# Side-chain changes in a minibinder against a Jannaschia DUF4387 protein

The target is a DUF4387 domain-containing protein from Jannaschia, or possibly one domain of it.

Target sequence: MSELGQIVERIRSKNAGPFWITIDIFCNADGYERVVVIPTEVFAERLRASGLKRFDLPELNVVKISLPRPQIQGSARDRDMHGAALANVLTGMPVL

Starting binder sequence: HPLERKFKAKYSEEKLEKLLNLLGKYANESIINPKSGTYIYDFKYGSEIELVVKDGIISVIMFSTEEFRENFDSLAEEVKKILQ

Modelled complex:
């Protein structure tokens, strides 16, 4: 069992305007083949998010994920989460 | 004109987790190179923090400009407290 961070070259996450977060998962060719087969639902579960949009960019060996900023009733900490936090969340994601 | 702070601490998983949680809360963007243990956090309004985890050491370098001194100093104190 590997973690995503052991497979990929780089992960970038950032706020994309006021309503979206974007995450780019940069791979080499071998890493891309392992990452691109991960179901979108696995990313959604790891990120605790719904409404994910996914773009596989094979010419660049990149998997791109866009998601709405999380808004969780009754959790002030979750409402303060910025997009920069999510790259680190993904680095620890288990991958078979 | 440029502001800079540097910190080093012995690695611990707890210290790294607290540091990454702090930076992820306030930064606008992060770039993580997991194989080299390099973390870059960019903050709106001129601050950047680079963190390297290597050979059992957490190394942190913080950069900003004088315009953002108050925010920079405040963040540097939080980093210092985490790293002791």
């Amino acid at each position: 069992m590997s973690e995503l961070g052991q497979i990929v070259e780089r992960i970038r996450s950032k706020n994309a305007g006021p309503f979206w977060i974007t995450i780019d998962i940069f791979c080499n060719a071998d890493g891309y083949e392992r990452v691109v087969v991960i179901p979108t639902e696995v990313f959604a579960e790891r990120l605790r998010a719904s409404g994910l949009k996914r773009f596989d960019l094979p010419e660049l060996n990149v998997v791109k994920i866009s998601l709405p900023r999380p808004q969780i009733q009754g959790s002030a900490r979750d409402r303060d989460m910025h997009g920069a936090a999510l790259a680190n969340v993904l680095t620890g994601m288990p991958v078979l | 004109h440029p502001l800079e702070r540097k910190f080093k601490a012995k690695y611990s998983e707890e210290k790294l987790e607290k540091l990454l949680n702090l930076l992820g809360k306030y930064a606008n963007e992060s770039i993580i190179n997991p194989k080299s243990g390099t973390y870059i956090y960019d903050f709106k309004y001129g601050s950047e923090i680079e963190l390297v985890v290597k050979d059992g050491i957490i190394s942190v370098i913080m950069f900003s400009t004088e315009e953002f001194r108050e925010n920079f100093d405040s963040l540097a104190e939080e980093v210092k407290k985490i790293l002791q």

All structures and binding effects described here are computed estimates, which only experiments could confirm.

## 1. Mutant I32F + V52I

I32F + V52I is predicted to bind far more weakly than the starting binder, which remains the template. Binder Ile32, in strand 2, pairs its backbone with target Ile11 and rests against target Ala87, Asn88 and Thr91. The mutant cannot be placed reliably on the target. Phenylalanine may be too bulky here, although the change at position 52, which makes no steady contact, could contribute.

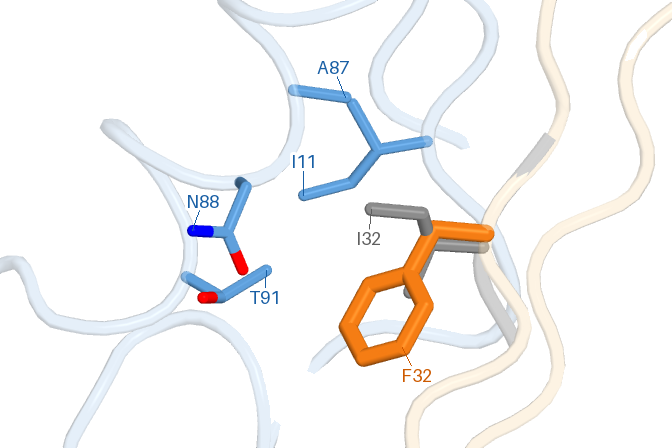
I32F beside target Ile11, Ala87, Asn88 and Thr91, with the old side chain gray, the new one orange and target residues blue. Dashes in these pictures mark polar contacts in a single prediction; the text counts only contacts that most of the models share.

## 2. Mutant L20I + K35M

With L20I + K35M, predicted affinity decreases. In the template, binder Leu20 in helix 1 grazes target Asn88, and Lys35, in a loop, forms a salt bridge with target Glu9. Neutral methionine cannot make that bridge, a plausible cost, but no dependable complex emerges to test the idea.

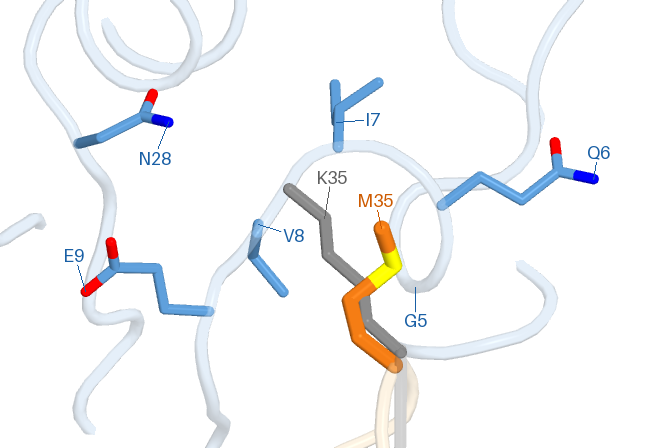
K35M near target Gln6 and Glu9.

## 3. Mutant N28L + I31K

N28L + I31K is expected to hurt badly. Binder Asn28 hydrogen-bonds to target Asn15 through both backbone and side chain, while Ile31 lies against target Arg10 and Arg12. The mutant's position is uncertain, but leucine has no polar side chain, and lysine beside these arginines may be repelled.

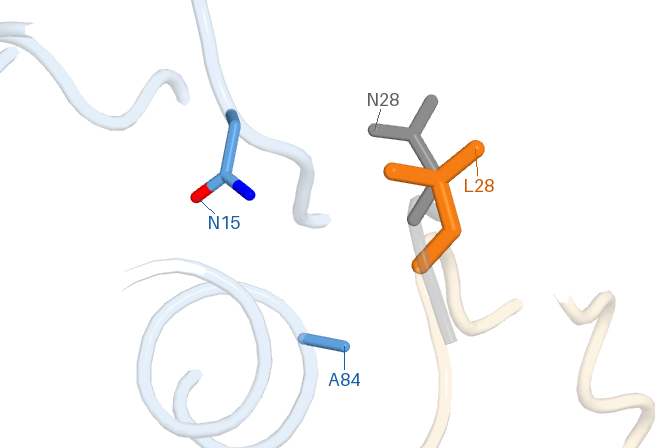
N28L with target Asn15 and Ala84.

## 4. Mutant E29Y + I31M

Predicted affinity falls steeply with E29Y + I31M. Binder Glu29, in strand 2, contacts target Arg12 and Lys14 and forms a salt bridge with the arginine. Tyrosine removes that charge, while methionine replaces the branched Ile31 with a more flexible chain. Either could explain why no clear binding arrangement is found.

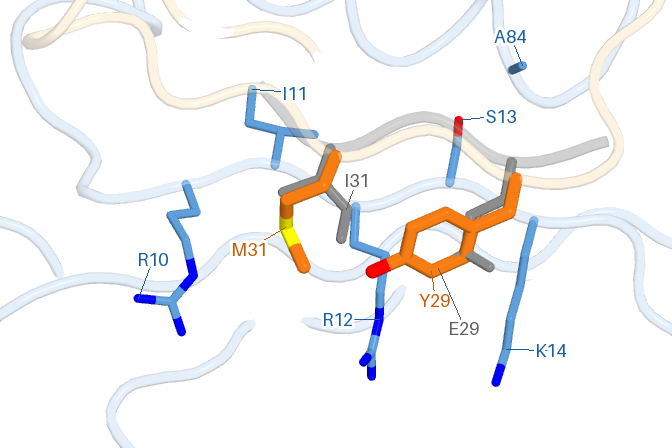
E29Y + I31M beside target Arg10, Arg12 and Lys14.

## 5. Mutant L20W + Y41F

L20W + Y41F is predicted to be severely damaging, leaving the complex ill defined. Binder Leu20 and Tyr41 (strand 3) only brush target Asn88 and Ala84, respectively, so their contacts do not explain the loss. Tryptophan might crowd the interface or disturb the binder's fold.

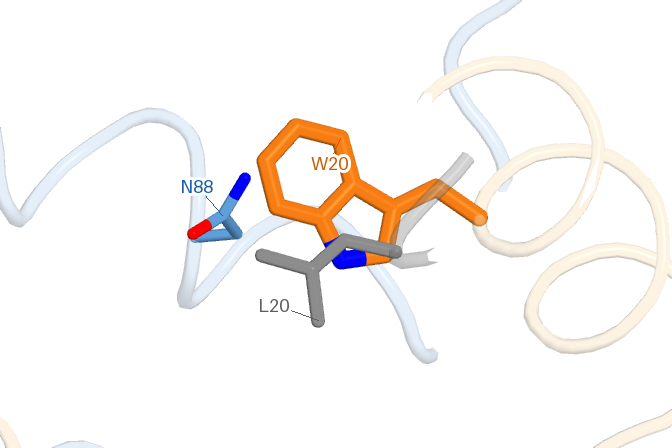
L20W next to target Asn88.

## 6. Mutant E29A + Y41F

The mutant E29A + Y41F is predicted to bind more weakly, again without a reliable placement. Alanine cannot reproduce the salt bridge from binder Glu29 to target Arg12. Since Y41F also appears in the previous mutant, the missing tyrosine hydroxyl remains another possible cause.

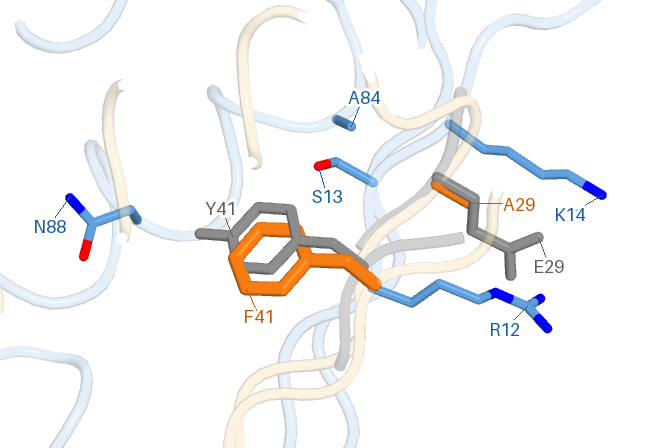
E29A + Y41F with target Arg12, Lys14, Ala84 and Asn88.

## 7. Mutant K25I + S30Y + I31L + Y39A

K25I + S30Y + I31L + Y39A brings a large decrease in predicted affinity. Binder Ser30 pairs with target Ser13 and fits against target Ala84, hydrogen-bonding to both, so tyrosine probably lacks room. However, the complex is unresolved, and the other changes also affect the interface: binder Lys25 makes a backbone hydrogen bond to target His82, Ile31 meets the arginines, and Tyr39 skims target Asn88.

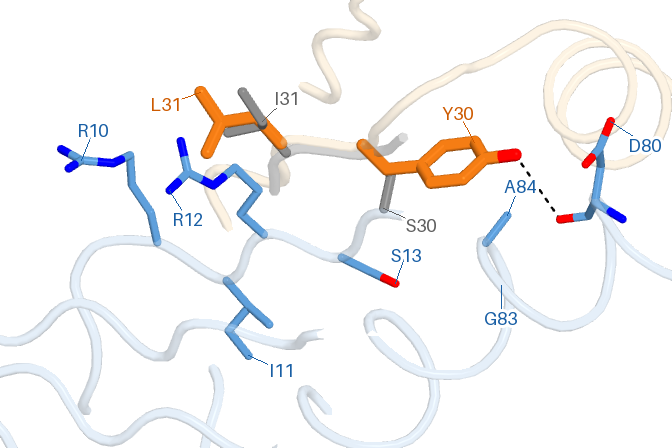
S30Y + I31L near target Arg10, Arg12, Ser13 and Ala84.

## 8. Mutant E29D + P34Y

E29D + P34Y is predicted to bind far more tightly and becomes the template. Binder Asp29 keeps the salt bridge to target Arg12 and the contact with target Lys14. In the loop after strand 2, Pro34 reaches only target Gly5, whereas Tyr34 also covers target Gln6 and Thr91.

The ring's broader contact with these helical residues is a likely source of the gain, though neither change is tested alone. The gain comes despite binder Asn28 losing its side-chain hydrogen bond to target Asn15, and Ile32 its contact with target Thr91.

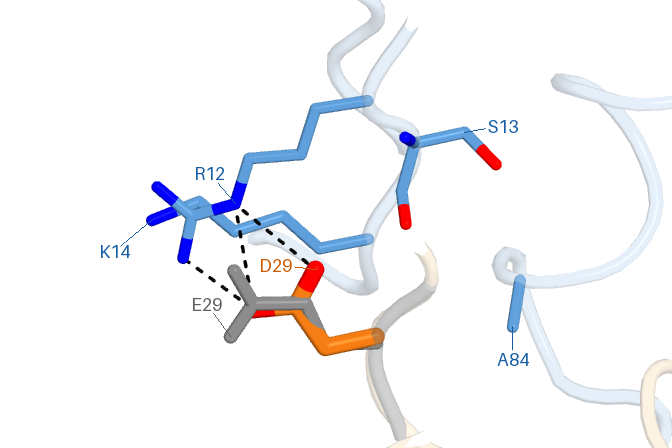
E29D beside target Arg12 and Lys14.

## 9. Mutant E17Q + D29R + N33T + K35R

For E17Q + D29R + N33T + K35R, predicted affinity drops sharply, and no trustworthy complex results. Arginine at binder position 29 turns an attraction to target Arg12 into a probable repulsion. The other changes alter residues that meet target Asn88 (binder Glu17), Arg10 (binder Asn33), and Gln6 and Glu9 (binder Lys35), and their effects cannot be separated.

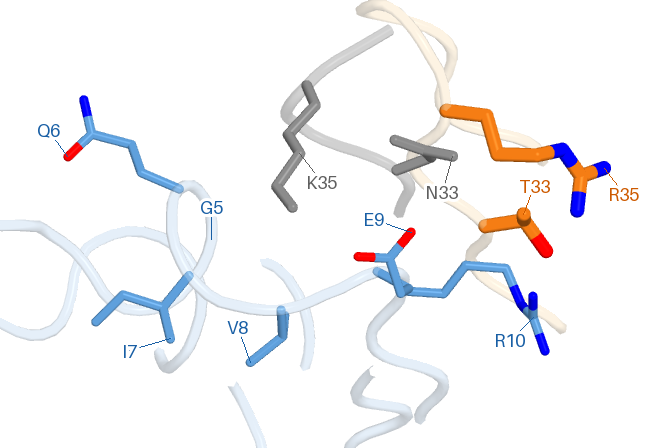
K35R + N33T near target Gln6, Glu9 and Arg10, with the mutant laid onto the template's pose.

## 10. Mutant E17Q + S30A

Predicted affinity increases with E17Q + S30A, and both changes enter the template. In helix 1, binder Glu17 only grazes target Asn88, but the amide of Gln17 hydrogen-bonds to it. Ala30 gives up the serine's side-chain hydrogen bonds while preserving backbone pairing with target Ser13 and contact with target Ala84, suggesting that small size matters more than the hydroxyl. Binder Asn33 also gains a hydrogen bond to the backbone of target Glu9.

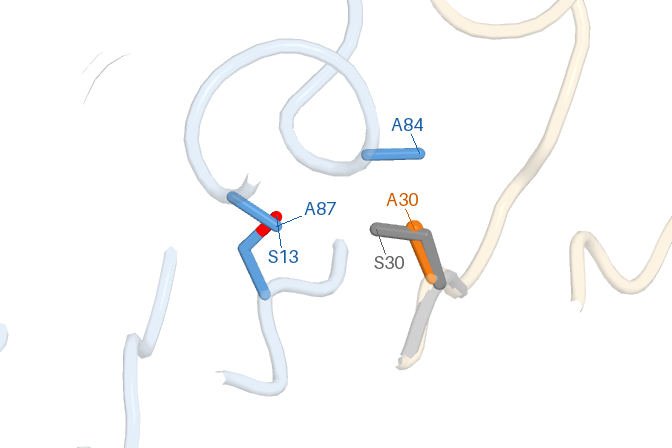
S30A with target Ser13, Ala84 and Ala87.

## 11. Mutant K25E + D29R

K25E + D29R is expected to hurt considerably. Binder Arg29 still lies against target Arg12 and Lys14, but like charges now meet in place of the salt bridge. Glu25 lacks the backbone hydrogen bond to target His82 and only skims target Arg77 and Asp80, while binder Asn33 loses its hydrogen bond. Both D29R mutants fare poorly, consistent with repulsion.

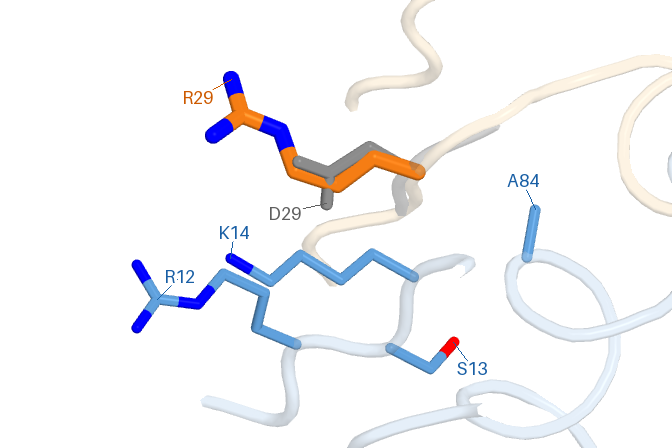
D29R facing target Arg12 and Lys14.

## 12. Mutant G24E + A27D

G24E + A27D is predicted to bind much more weakly. Binder Gly24, in helix 1, lightly touches target His82, Ala84 and Ala85, and Ala27, in the following loop, makes a backbone hydrogen bond to that histidine. The mutant has no settled position, possibly because larger, charged side chains cannot fit where these backbones approach.

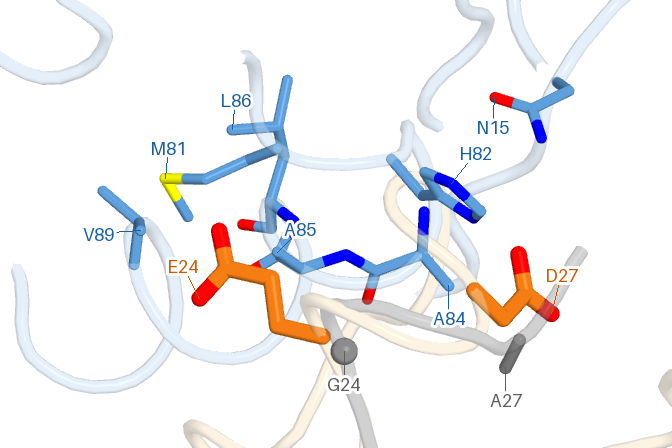
G24E + A27D near target His82, Ala84 and Ala85, with the mutant laid onto the template's pose.

## 13. Mutant L20S + D29E + A30V + I31L

Together, L20S + D29E + A30V + I31L lower predicted affinity greatly. Binder Glu29, Val30 and Leu31 keep their predecessors' contacts, and Lys25 gains contact with target His82. However, Ser20 scarcely reaches target Asn88, against which Leu20 rests in the template, and the hydrogen bonds from binder Gln17 and Asn33 disappear. A looser fit of helix 1 may be responsible.

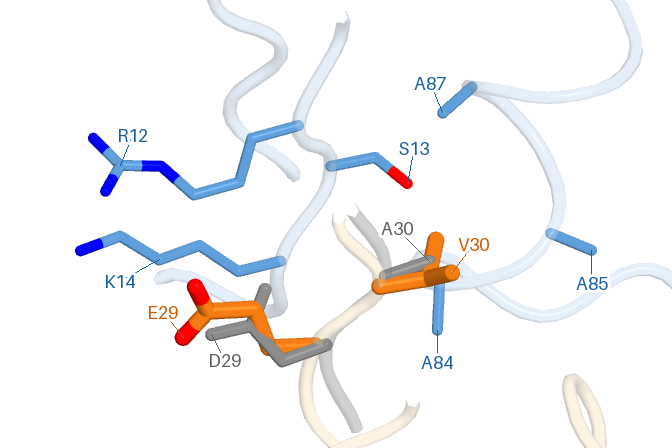
A30V + D29E with target Arg12, Ser13, Lys14 and Ala84.

## 14. Mutant N28R + K35E

The prediction for N28R + K35E is much weaker binding, with no credible arrangement of the chains. Binder Glu35 would face target Glu9 with a like charge, replacing the salt bridge. Arg28 adds bulk and charge where the binder's backbone pairs with target Asn15, which may also interfere.

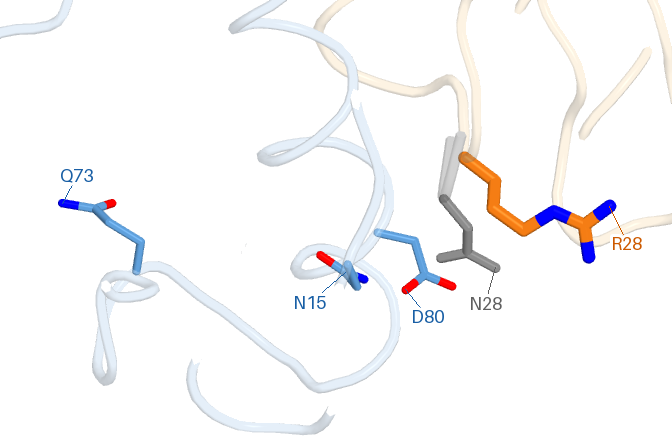
N28R near target Asn15, Gln73 and Asp80.

## 15. Mutant A27I + N28M + Y34H + K35Y

A27I + N28M + Y34H + K35Y is predicted to be highly damaging, and its placement is uncertain. The changes affect both ends of strand 2. At one, larger hydrophobic residues replace those whose backbones bond to target His82 and Asn15. At the other, the binder's ring against target Gly5, Gln6 and Thr91 shrinks, and the charge paired with target Glu9 is removed.

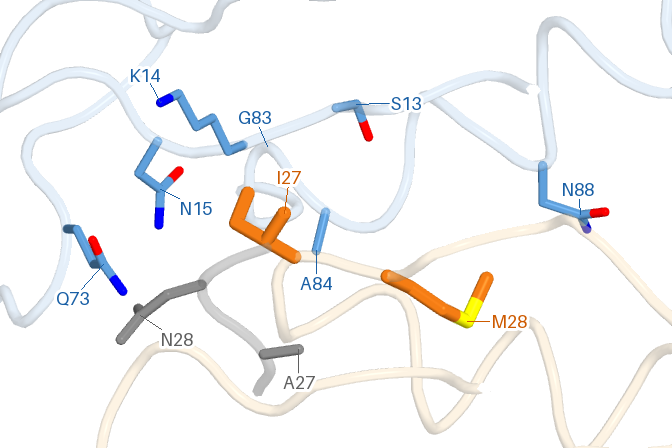
N28M + A27I near target Asn15 and Ala84, with the mutant laid onto the template's pose.

## 16. Mutant D29E + N33S + D42N + F63N

D29E + N33S + D42N + F63N is predicted to be advantageous and becomes the template. Binder Glu29 contacts target Arg12 and Lys14, but without a salt bridge. Ser33 only brushes target Glu9 and Arg10, giving up the asparagine's hydrogen bond, and binder Ile31 loses contact with target Arg10. Binder Lys35 settles against target Gln6 and Glu9, while positions 42 and 63 make no steady target contact before or after. These mixed shifts do not readily explain the gain.

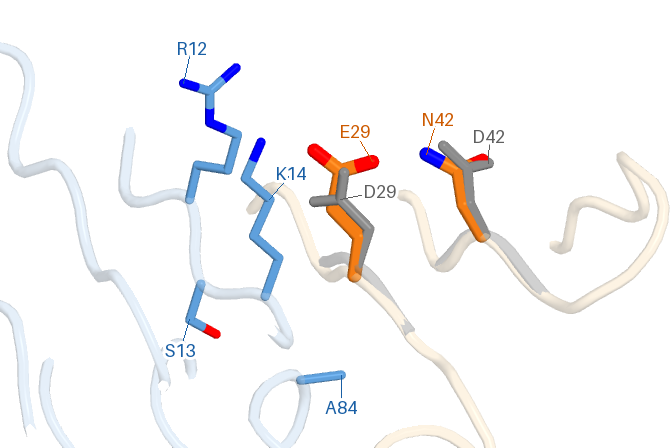
D29E + D42N with target Arg12, Ser13, Lys14 and Ala84.

## 17. Mutant L20F + Y41H

With L20F + Y41H, predicted affinity decreases greatly and the complex becomes unreliable. Binder Leu20 rests against target Asn88, and Tyr41 grazes target Ala84. Mutants with smaller, larger or differently branched residues at position 20 all fare worse, suggesting a preference for leucine's shape, though each carries other changes.

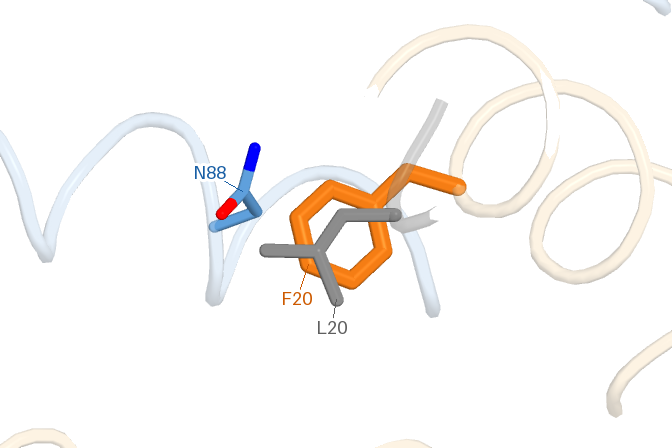
L20F beside target Asn88.

## 18. Mutant E29Q + A30V

E29Q + A30V is predicted to bind far more weakly. Both binder positions keep their contacts, and Ile31 regains target Arg10. However, binder Gln17 and Leu20 lose their interactions with target Asn88, and Lys35 fits less closely against target Glu9. The Gln17 hydrogen bond vanishes in both Val30 mutants, so valine may hold helix 1 away from the target. Removing the charge at position 29 could also matter.

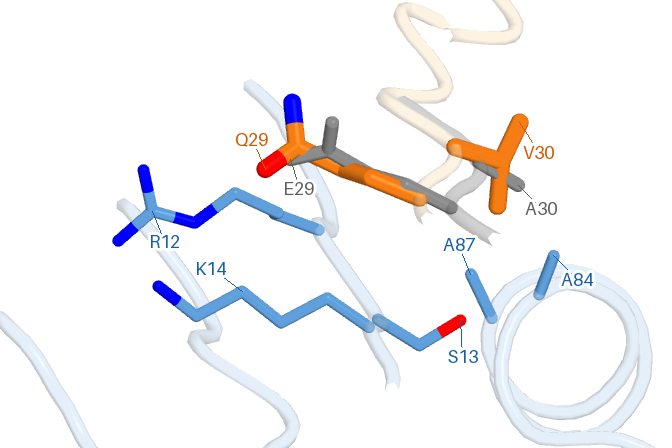
A30V + E29Q beside target Arg12, Ser13, Lys14 and Ala84.

## 19. Mutant N28D + E29L + A30W + I32Y

N28D + E29L + A30W + I32Y is expected to hurt severely, and no dependable complex forms in the model. Large rings replace the binder side chains facing target Ala84, Ala87 and Asn88, and could obstruct strand pairing. The acid beside target Arg12 and Lys14 is also removed, and a charge is added at the residue paired with target Asn15.

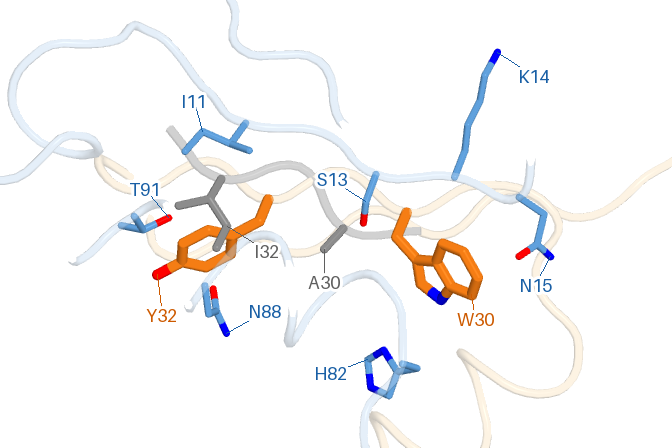
A30W + I32Y near target Ile11, Ser13, Asn88 and Thr91.

## The final design and the target's preferences

The best design is mutant 16, which differs from the start by E17Q + S30A + N33S + P34Y + D42N + F63N. It is predicted to bind far more tightly than the starting binder, with a confidently modelled interface.

Final binder sequence: HPLERKFKAKYSEEKLQKLLNLLGKYANEAIISYKSGTYIYNFKYGSEIELVVKDGIISVIMNSTEEFRENFDSLAEEVKKILQ

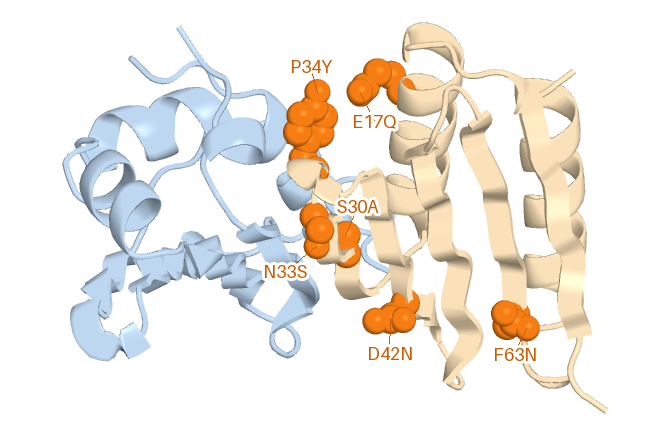
The final complex, with the target pale blue, the binder pale orange and side chains that differ from the start as orange spheres.

The predictions favor a binder strand whose positions 28, 30 and 32 pair with the backbone of target Asn15, Ser13 and Ile11. Because every mutant combines changes, the side-chain preferences are inferences. Along this strand, they favor asparagine at 28, alanine or serine at 30 against target Ala84, and isoleucine at 32 against target Ala87 and Asn88. Toward target Arg12 and Lys14, they favor aspartate or glutamate at 29, with isoleucine at 31 beside the arginine.

In the following loop, the predictions favor binder Tyr34 across target Gly5, Gln6 and Thr91, and Lys35 opposite target Glu9. From helix 1, they favor Gln17 and Leu20 against target Asn88, with small residues at 24 and 27 and the backbone at 25 and 27 bonded to target His82. They argue against anything larger than serine at 30, aromatic rings at 20 or 32, positive charge at 29 or 31, and the loss of either the acid at 29 or the lysine at 35.